A minibinder for NlpE N-terminal domain-containing protein, worked through trial by trial

The target is the NlpE N-terminal domain-containing protein from Myroides guanonis, and the binder is a small protein of 88 residues.

Target sequence: MKYLILFSLITLSIACSQKDLIIQNIEKNIGSKISKEVKKVYIINENSIACIKCFNAFISYVQDKELDKDELLIVNNTGNSVDIDSFKTKKNTYIMHDYDFISEPHLGVMYIKNSKTDSILNITPENIMDFITSNSR

Starting binder sequence: GGEEEEEEEERRRERKERLMRILERFEENLRRNREMIMRKIARVMRKLSSSSSSSSSSRRRLRRLLEQLIEQAGSFEWFRRKLEKEMR

A model of the two together, with the target as the first chain:
Amino acid sequence: MKYLILFSLITLSIACSQKDLIIQNIEKNIGSKISKEVKKVYIINENSIACIKCFNAFISYVQDKELDKDELLIVNNTGNSVDIDSFKTKKNTYIMHDYDFISEPHLGVMYIKNSKTDSILNITPENIMDFITSNSR
Amino acid sequence: GGEEEEEEEERRRERKERLMRILERFEENLRRNREMIMRKIARVMRKLSSSSSSSSSSRRRLRRLLEQLIEQAGSFEWFRRKLEKEMR
Repeated sequence: MKYLILFSLITLSIACSQKDLIIQNIEKNIGSKISKEVKKVYIINENSIACIKCFNAFISYVQDKELDKDELLIVNNTGNSVDIDSFKTKKNTYIMHDYDFISEPHLGVMYIKNSKTDSILNITPENIMDFITSNSR
Repeated sequence: GGEEEEEEEERRRERKERLMRILERFEENLRRNREMIMRKIARVMRKLSSSSSSSSSSRRRLRRLLEQLIEQAGSFEWFRRKLEKEMR
């Protein structure tokens, strides 16, 4: 009885202290903690672009978007292909120039639920149009 | 009825307007990037011209870069056609 209860308490403590490495990596690179209200993180990272068409299309979508208080935008403009002037006045936006930044996704949206990474949408040629049209309602 | 139909028509109009703004931003982004891409293309072309005695591996790398830059410059027509289909 005593050891079973102790084992359960230790297990619960370990589970509660487990950190989300993807969120932790983002917080390290932006130099700030992500508010627990944040549910979506938009990421534009030039370090690992596989789809140039998707890159330009996704940027255009994000430039037009008014970010809600539960949304965060990260722009890593290492190739200088992004017009950062269009992002400087956006709230909840971090602009960087970091050749060592590796992100997941490199171009897309990270969805957060209960302060943990819930899902990741990588923007591809197959989904960019559905993404833009569904999210422009 | 008529109030629900009017709300649906307004939503469709707002969606088309947003898609049009996104297309306009895409055109501007591509124009800005095209100027930079064209300068890079010109630089690669000069290197290919002036380094005719350089190694074949170096020339292959420059040719691959040139192909990627040309493909990048052409991506606007792809996006425009896709968005116009959605706006119909």

All the structures and all the effects on binding given here are computed by a structure prediction model; none has been measured in a laboratory.

Problem: We begin with the starting sequence as the working design. Take R32 in the binder's first helix and E86 near the end of its second, and make R32L and E86K together. Is it true that this pair would leave binding to the target unaffected?

Solution: No, binding is predicted to drop, so the starting sequence stays. R32L removes a positive charge and puts a greasy side chain in its place, while E86K turns a negative charge into a positive one. Neither the old complex nor the new one is predicted with a reliable arrangement, so we cannot say which contacts change, or which mutation matters more.

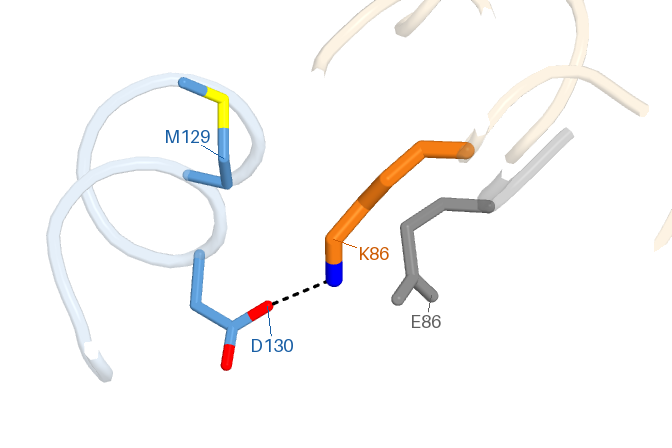
Close-up of E86K, with the old side chain in gray, the new one in orange and the target's M129 and D130 in blue, the old binder being laid onto the new pose. Each close-up shows one of several predicted models, with close polar atoms joined by dashes; a bond that most other predictions lack is treated as absent in the text.

Problem: Return to the working design and make N29E in helix 1 with E71M in helix 2. With respect to the target, is this variant predicted to be an improvement?

Solution: No, it is a predicted step backward, and neither mutation is kept. N29E gives a neutral polar residue a negative charge; E71M takes a negative charge away and leaves a flexible, greasy side chain. The binder's placement on the target is still uncertain before and after, so the contacts offer no explanation.

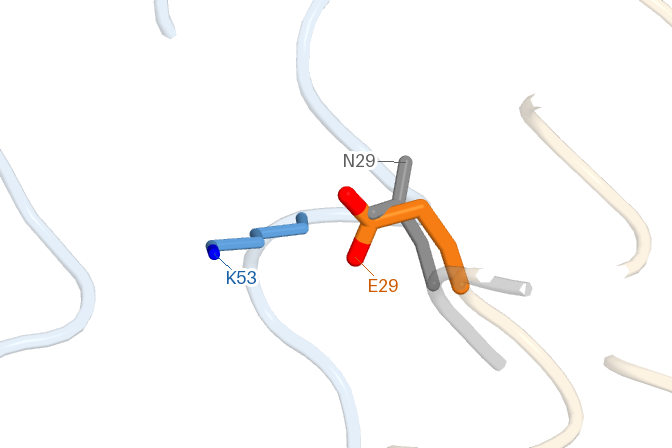
Close-up of N29E beside the target's K53, with the old binder laid onto the new pose.

Problem: Now two gentler changes, both in helix 1: R18K and F26Y. Where does this variant land relative to the working design?

Solution: On par, by prediction, so the working design stays as it is. Both swaps are conservative. Lysine keeps arginine's positive charge, and tyrosine keeps phenylalanine's aromatic ring while adding a hydroxyl group. That similarity may be why little changes, though without a dependable pose we cannot check it against contacts.

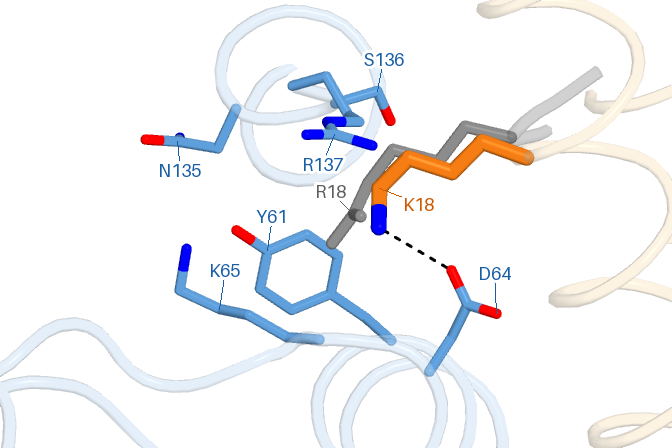
Close-up of R18K, with the target's Y61, D64, K65, N135, S136 and R137 drawn.

Problem: Stay in helix 1 and combine R21K with R32M. Evaluate how the pair affects this binder compared with the working design.

Solution: It probably underperforms the reference, so both arginines remain. R21K preserves the charge, whereas R32M gives it up for an uncharged side chain. The lost charge is the larger chemical change, but that alone does not prove it responsible: the two mutations arrive together, and no trustworthy set of contacts exists to separate them.

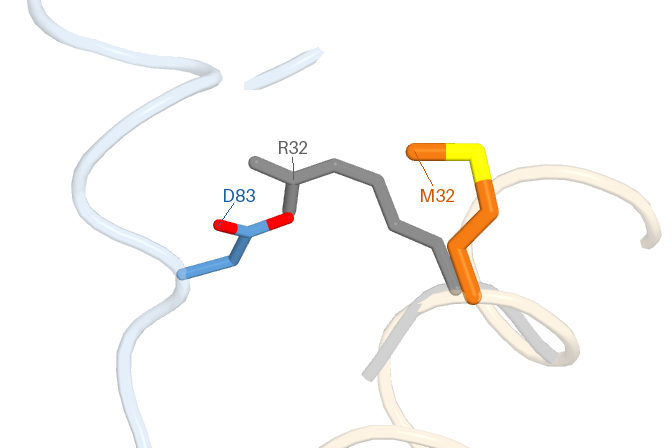
Close-up of R32M near the target's D83, with the old binder laid onto the new pose.

Problem: Next, R21S in helix 1 is joined by F79H in helix 2. Following these mutations, how does the binder compare with the working design in its binding to the target?

Solution: It is predicted to bind worse, and the working design is unchanged. Serine is short and uncharged where arginine is long and positive. Histidine is still aromatic, but smaller and more polar than phenylalanine. Each change could plausibly cost something, yet the model gives no firm pose on either side of the comparison, so the reason stays open.

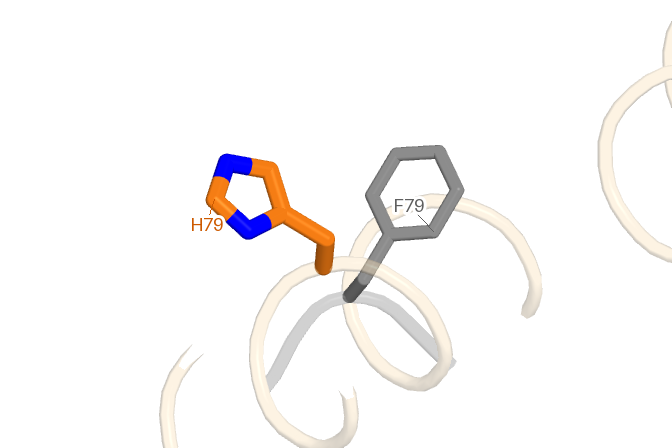
Close-up of F79H, with the old binder laid onto the new pose and no target residue close enough to be drawn.

Problem: Keep to helix 2 and make F79Q with E86K. Is it true that binding to the target would be unaffected?

Solution: No, predicted binding drops, and F79 and E86 both stay. Glutamine replaces an aromatic, water-avoiding side chain with a polar one, and E86K again reverses a charge. We have now seen E86K twice, both times in a variant predicted to be worse, but each time with a partner. The contacts remain too uncertain to divide the blame.

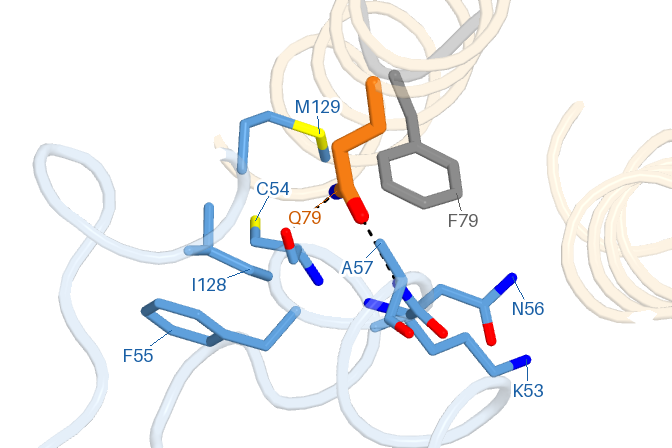
Close-up of F79Q, with the target's K53, C54, F55, N56, A57, I128 and M129 drawn.

Problem: Go to the early part of helix 1 for R15F, and further along the same helix for I37M. With respect to the target, is the new variant predicted to improve on the working design?

Solution: Yes, and by a large margin. F15 and M37 are carried forward in a new working design. The complex now has a confident predicted pose, in which F15 rests against the target's T133, S136 and R137. M37 makes no steady contact with the target. The inference is that F15 helps by offering a broad aromatic surface there, but the mutations are not tested apart, so I37M cannot be dismissed.

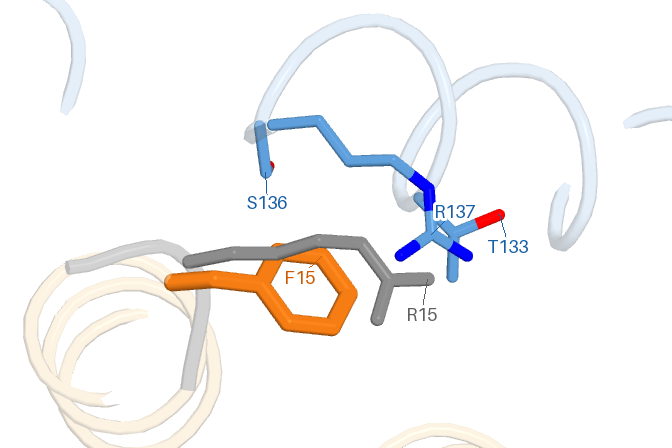
Close-up of R15F at the target's T133, S136 and R137.

Problem: With a pose to read, return to R32 and make R32L, this time with Q72P in helix 2. Where does the variant land relative to the working design?

Solution: Below it, by prediction, so R32 and Q72 stay. Before the change, the binder's R32 forms a salt bridge with the target's D83; L32 still touches D83 but cannot pair with its charge. Q72 lies against the target's I52, and P72 loses that contact. Proline also tends to disturb a helix, so either mutation could contribute to the loss.

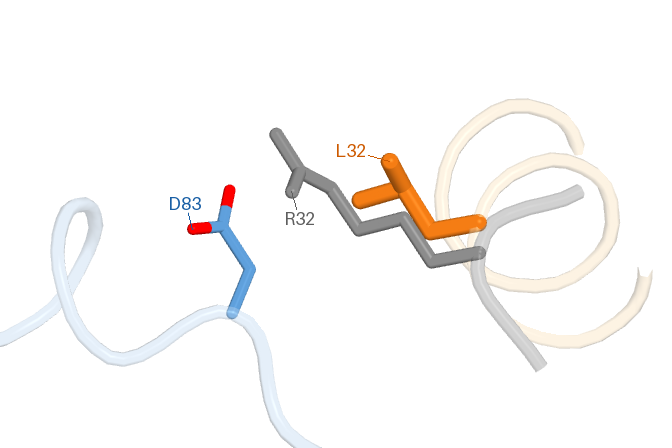
Close-up of R32L at the target's D83.

Problem: Two mutations to tyrosine follow in helix 1: F15Y and R25Y. Evaluate how they affect this binder compared with the working design.

Solution: The pair probably underperforms the reference by a wide margin, and neither is adopted. In the working design, F15 sits against the target's T133, S136 and R137, while R25 touches S60, Q63 and D64 and forms a salt bridge with D64. The variant has no dependable pose. Tyrosine cannot replace arginine's positive charge beside D64, which is a likely part of the cost; whether F15Y adds to it is unresolved.

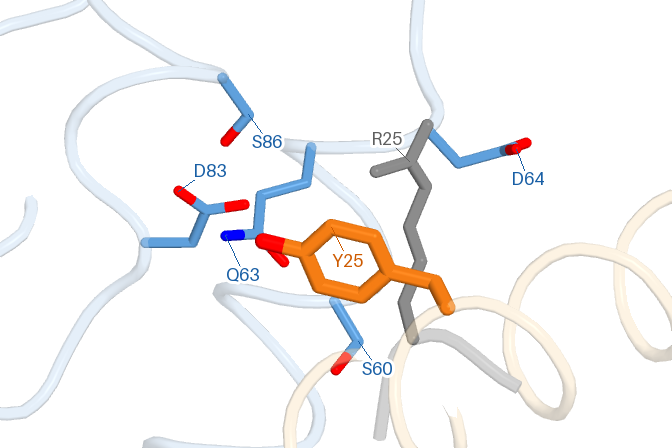
Close-up of R25Y near the target's S60, Q63, D64, D83 and S86, with the variant laid onto the earlier design's pose.

Problem: What of the greasy positions? Make I22E in helix 1 and L83H in helix 2. Following these mutations, how does the binder compare with the working design?

Solution: It is predicted to bind far worse, so I22 and L83 are retained. I22 nestles against the target's S60, Y61 and D64, and L83 meets M129. In the variant, no reliable contacts remain. I22E places a negative charge where the target already has the negative D64, so repulsion is a reasonable suspicion. L83H also puts a more polar side chain opposite a greasy one, and its share is unknown.

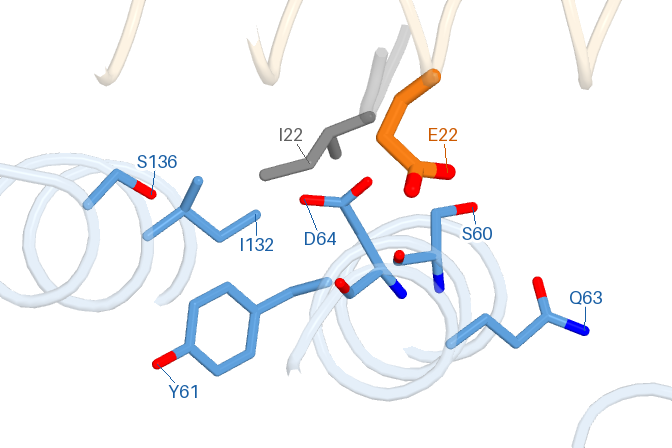
Close-up of I22E near the target's S60, Y61, Q63, D64, I132 and S136, with the variant laid onto the earlier design's pose.

Problem: Reverse a charge in helix 1 with R21E, and trim a side chain further along with L30V. Is it true that binding would be unaffected?

Solution: No, binding is predicted to drop severely, and the working design stands. R21 forms a salt bridge with the target's D64; E21 instead brings a like charge close to it. The binder's R25 also loses its contact with D64. L30 has only a slight contact with the target's N56, and V30 has much the same. The contacts therefore point to the charge reversal as the likelier cause, without isolating it.

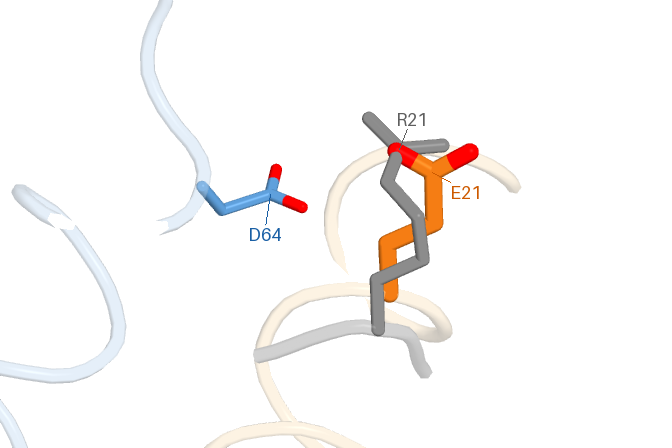
Close-up of R21E at the target's D64.

Problem: Now M36V towards the later part of helix 1, and Q72G in helix 2. With respect to the target, is this variant predicted to be an improvement on the working design?

Solution: Yes, a plain improvement, and both V36 and G72 are carried forward. The direct contacts would not have told us so. M36 touches the target's N80 and S81, but V36 keeps only N80; Q72 rests on I52, while G72 hardly reaches it. The gains appear nearby: the binder's L30 now settles against N56, and the side chain of E71 hydrogen-bonds to the backbone of I52. Perhaps the smaller side chains allow a better fit, but the two are not separated.

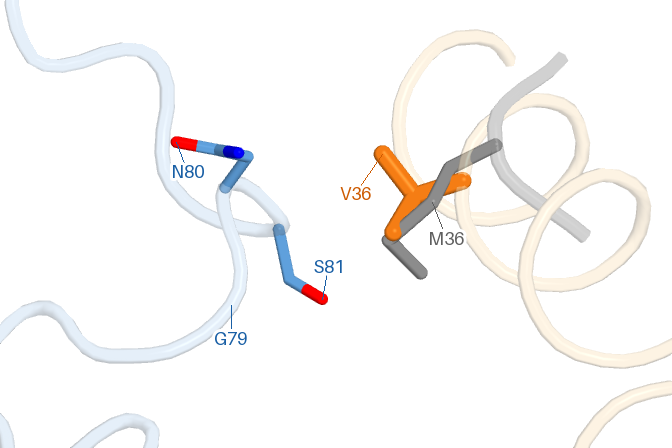
Close-up of M36V at the target's G79, N80 and S81.

Problem: Mutate R21 again, this time to a neutral residue, with R21Q in helix 1 and F79W in helix 2. Where does the variant land relative to the working design?

Solution: Far below it, by prediction, so neither mutation is kept. R21 holds its salt bridge with the target's D64, and F79 lies among A57, M129 and I132. The variant has no trustworthy pose. Glutamine is polar but uncharged and cannot keep the salt bridge. Tryptophan remains aromatic but is bulkier, and may not fit where phenylalanine does. Either could matter.

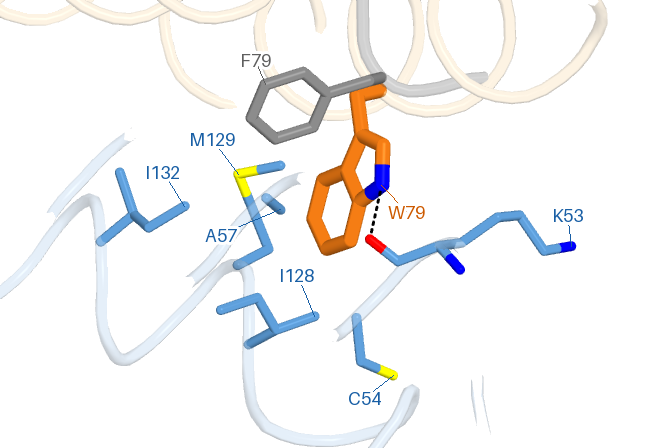
Close-up of F79W, with the target's K53, C54, A57, I128, M129 and I132 drawn.

Problem: Keep R21Q, but pair it with F79L in helix 2, a change to a greasy side chain without a ring. Evaluate how this affects the binder compared with the working design.

Solution: It probably underperforms the reference, again by a large margin, and R21 and F79 remain. The same contacts are at stake: R21 with the target's D64, and F79 with A57, M129 and I132. Again, no dependable pose survives. Since R21Q is shared with the preceding variant, loss of the positive charge could account for both results. We therefore cannot conclude that leucine alone fails at position 79.

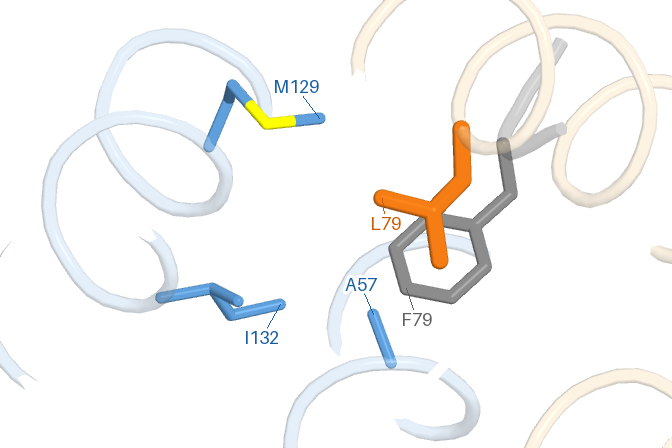
Close-up of F79L at the target's A57, M129 and I132.

Problem: Test two aromatic positions together, with F15Q in helix 1 and W78R in helix 2. Following these mutations, how does the binder compare with the working design?

Solution: It is predicted to bind far worse, and both aromatic residues stay. F15 covers part of the target's T133, S136 and R137; W78 contacts K53, I128 and M129. Neither replacement has a reliable place in the new prediction. Both mutations exchange a large aromatic surface for a polar or charged side chain, which probably suits these contacts less well, though their separate costs are unknown.

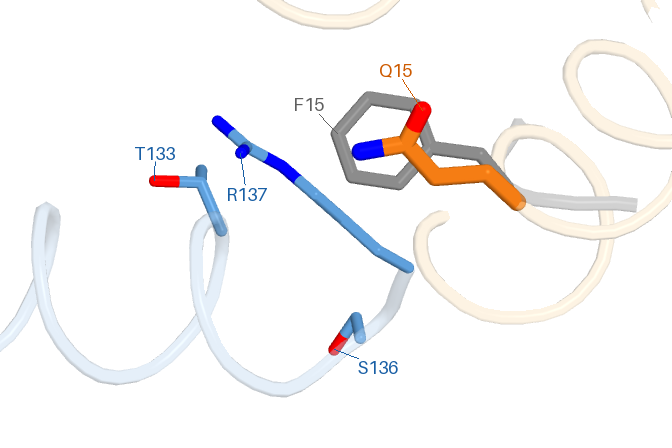
Close-up of F15Q at the target's T133, S136 and R137.

Problem: In helix 1, make L19I, a subtle change of shape, and R32M, a loss of charge. Is it true that binding to the target would be unaffected?

Solution: No, predicted binding falls sharply, so L19 and R32 stay. At position 19, both leucine and isoleucine only brush the target's I132 and S136. At position 32, methionine still lies against V82 and D83, but the hydrogen bond from arginine's side chain to the backbone of N80 disappears. That loss is a plausible contributor, yet these modest contact changes do not fully explain so large a drop.

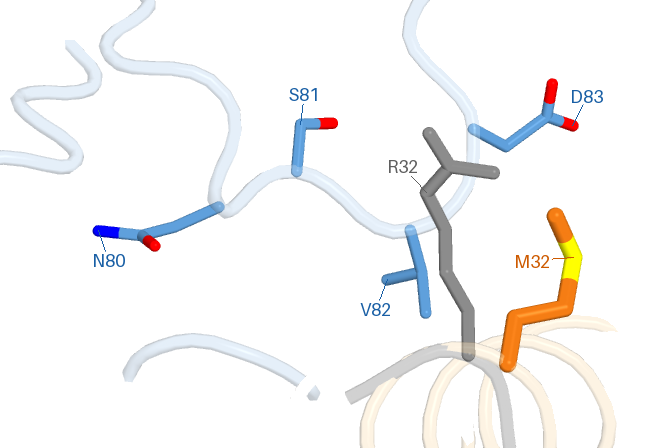
Close-up of R32M at the target's N80, S81, V82 and D83.

Problem: Finally, two mutations in the middle of helix 1: F26H and N29L. With respect to the target, is the variant predicted to be an improvement on the working design?

Solution: No, it is a large predicted step backward, and neither is adopted. F26 sits against the target's N56 and A57, and its backbone hydrogen-bonds to S60. N29 touches I59 and hydrogen-bonds to S60 and Q63. No dependable pose remains in the variant. Leucine cannot make the side-chain hydrogen bonds that asparagine can, a likely cost, but F26H may be costly too.

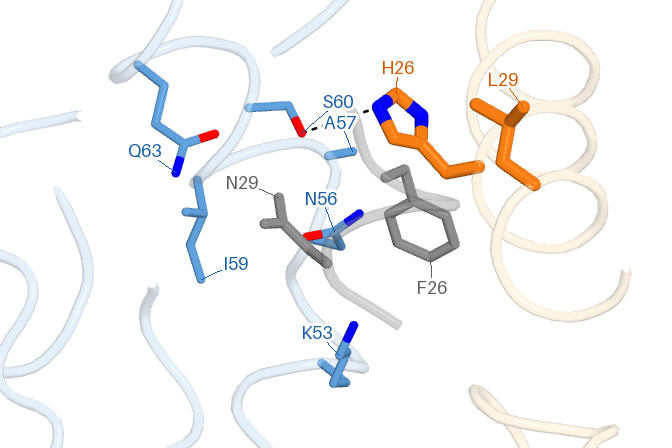
Close-up of F26H and N29L, with the target's K53, N56, A57, I59, S60 and Q63 drawn.

The overall best is therefore the working design reached with M36V and Q72G, on top of R15F and I37M. It is predicted to be far better than the starting design, and its modelled interface is confident.

Final binder sequence: GGEEEEEEEERRREFKERLMRILERFEENLRRNREVMMRKIARVMRKLSSSSSSSSSSRRRLRRLLEQLIEGAGSFEWFRRKLEKEMR

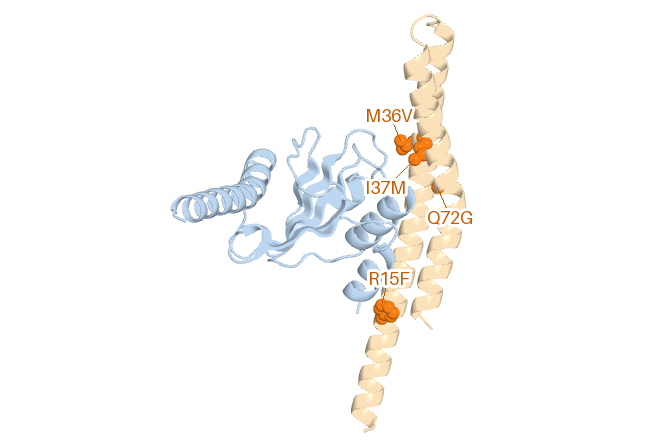
The whole final complex, with the target in pale blue, the binder in pale orange and the side chains that differ from the start as orange spheres.

So what does this target want from a binder? The predictions favor two helices that combine greasy and aromatic contacts with well-placed positive charge. In helix 1, F15 covers T133, S136 and R137. Variants with tyrosine or glutamine there are predicted to be much worse, though always alongside another mutation. I22 and F26 supply further greasy contact around the target's S60. Glutamate at 22 looks risky near D64, while tyrosine at 26 appears in a variant that is roughly level, tested before there is a confident pose.

Positive charge is favored at positions 21 and 25, where both arginines pair with the target's D64. No variant that changes R21 is predicted to do better, including the one with lysine, but each carries a second mutation. R32 is best left as arginine: its side chain reaches the backbone of N80 and lies beside V82 and D83, and each variant with leucine or methionine there is predicted to be worse. At 29, asparagine's hydrogen bonds to S60 and Q63 favor a neutral polar side chain over leucine or glutamate.

In helix 2, W78, F79 and L83 meet a largely greasy patch that includes I128, M129 and I132. Keep the aromatics at 78 and 79 and the leucine at 83; histidine, glutamine, tryptophan and leucine at 79 all appear in weaker predicted variants, though never alone. E71 is worth keeping for its hydrogen bond to the backbone of I52. Small residues at 36 and 72 come with the better predicted design, but only as a pair, and proline at 72 is best avoided. Above all, the predictions warn against bringing negative charge towards D64, and against giving up the arginines and aromatics that hold the modelled interface together.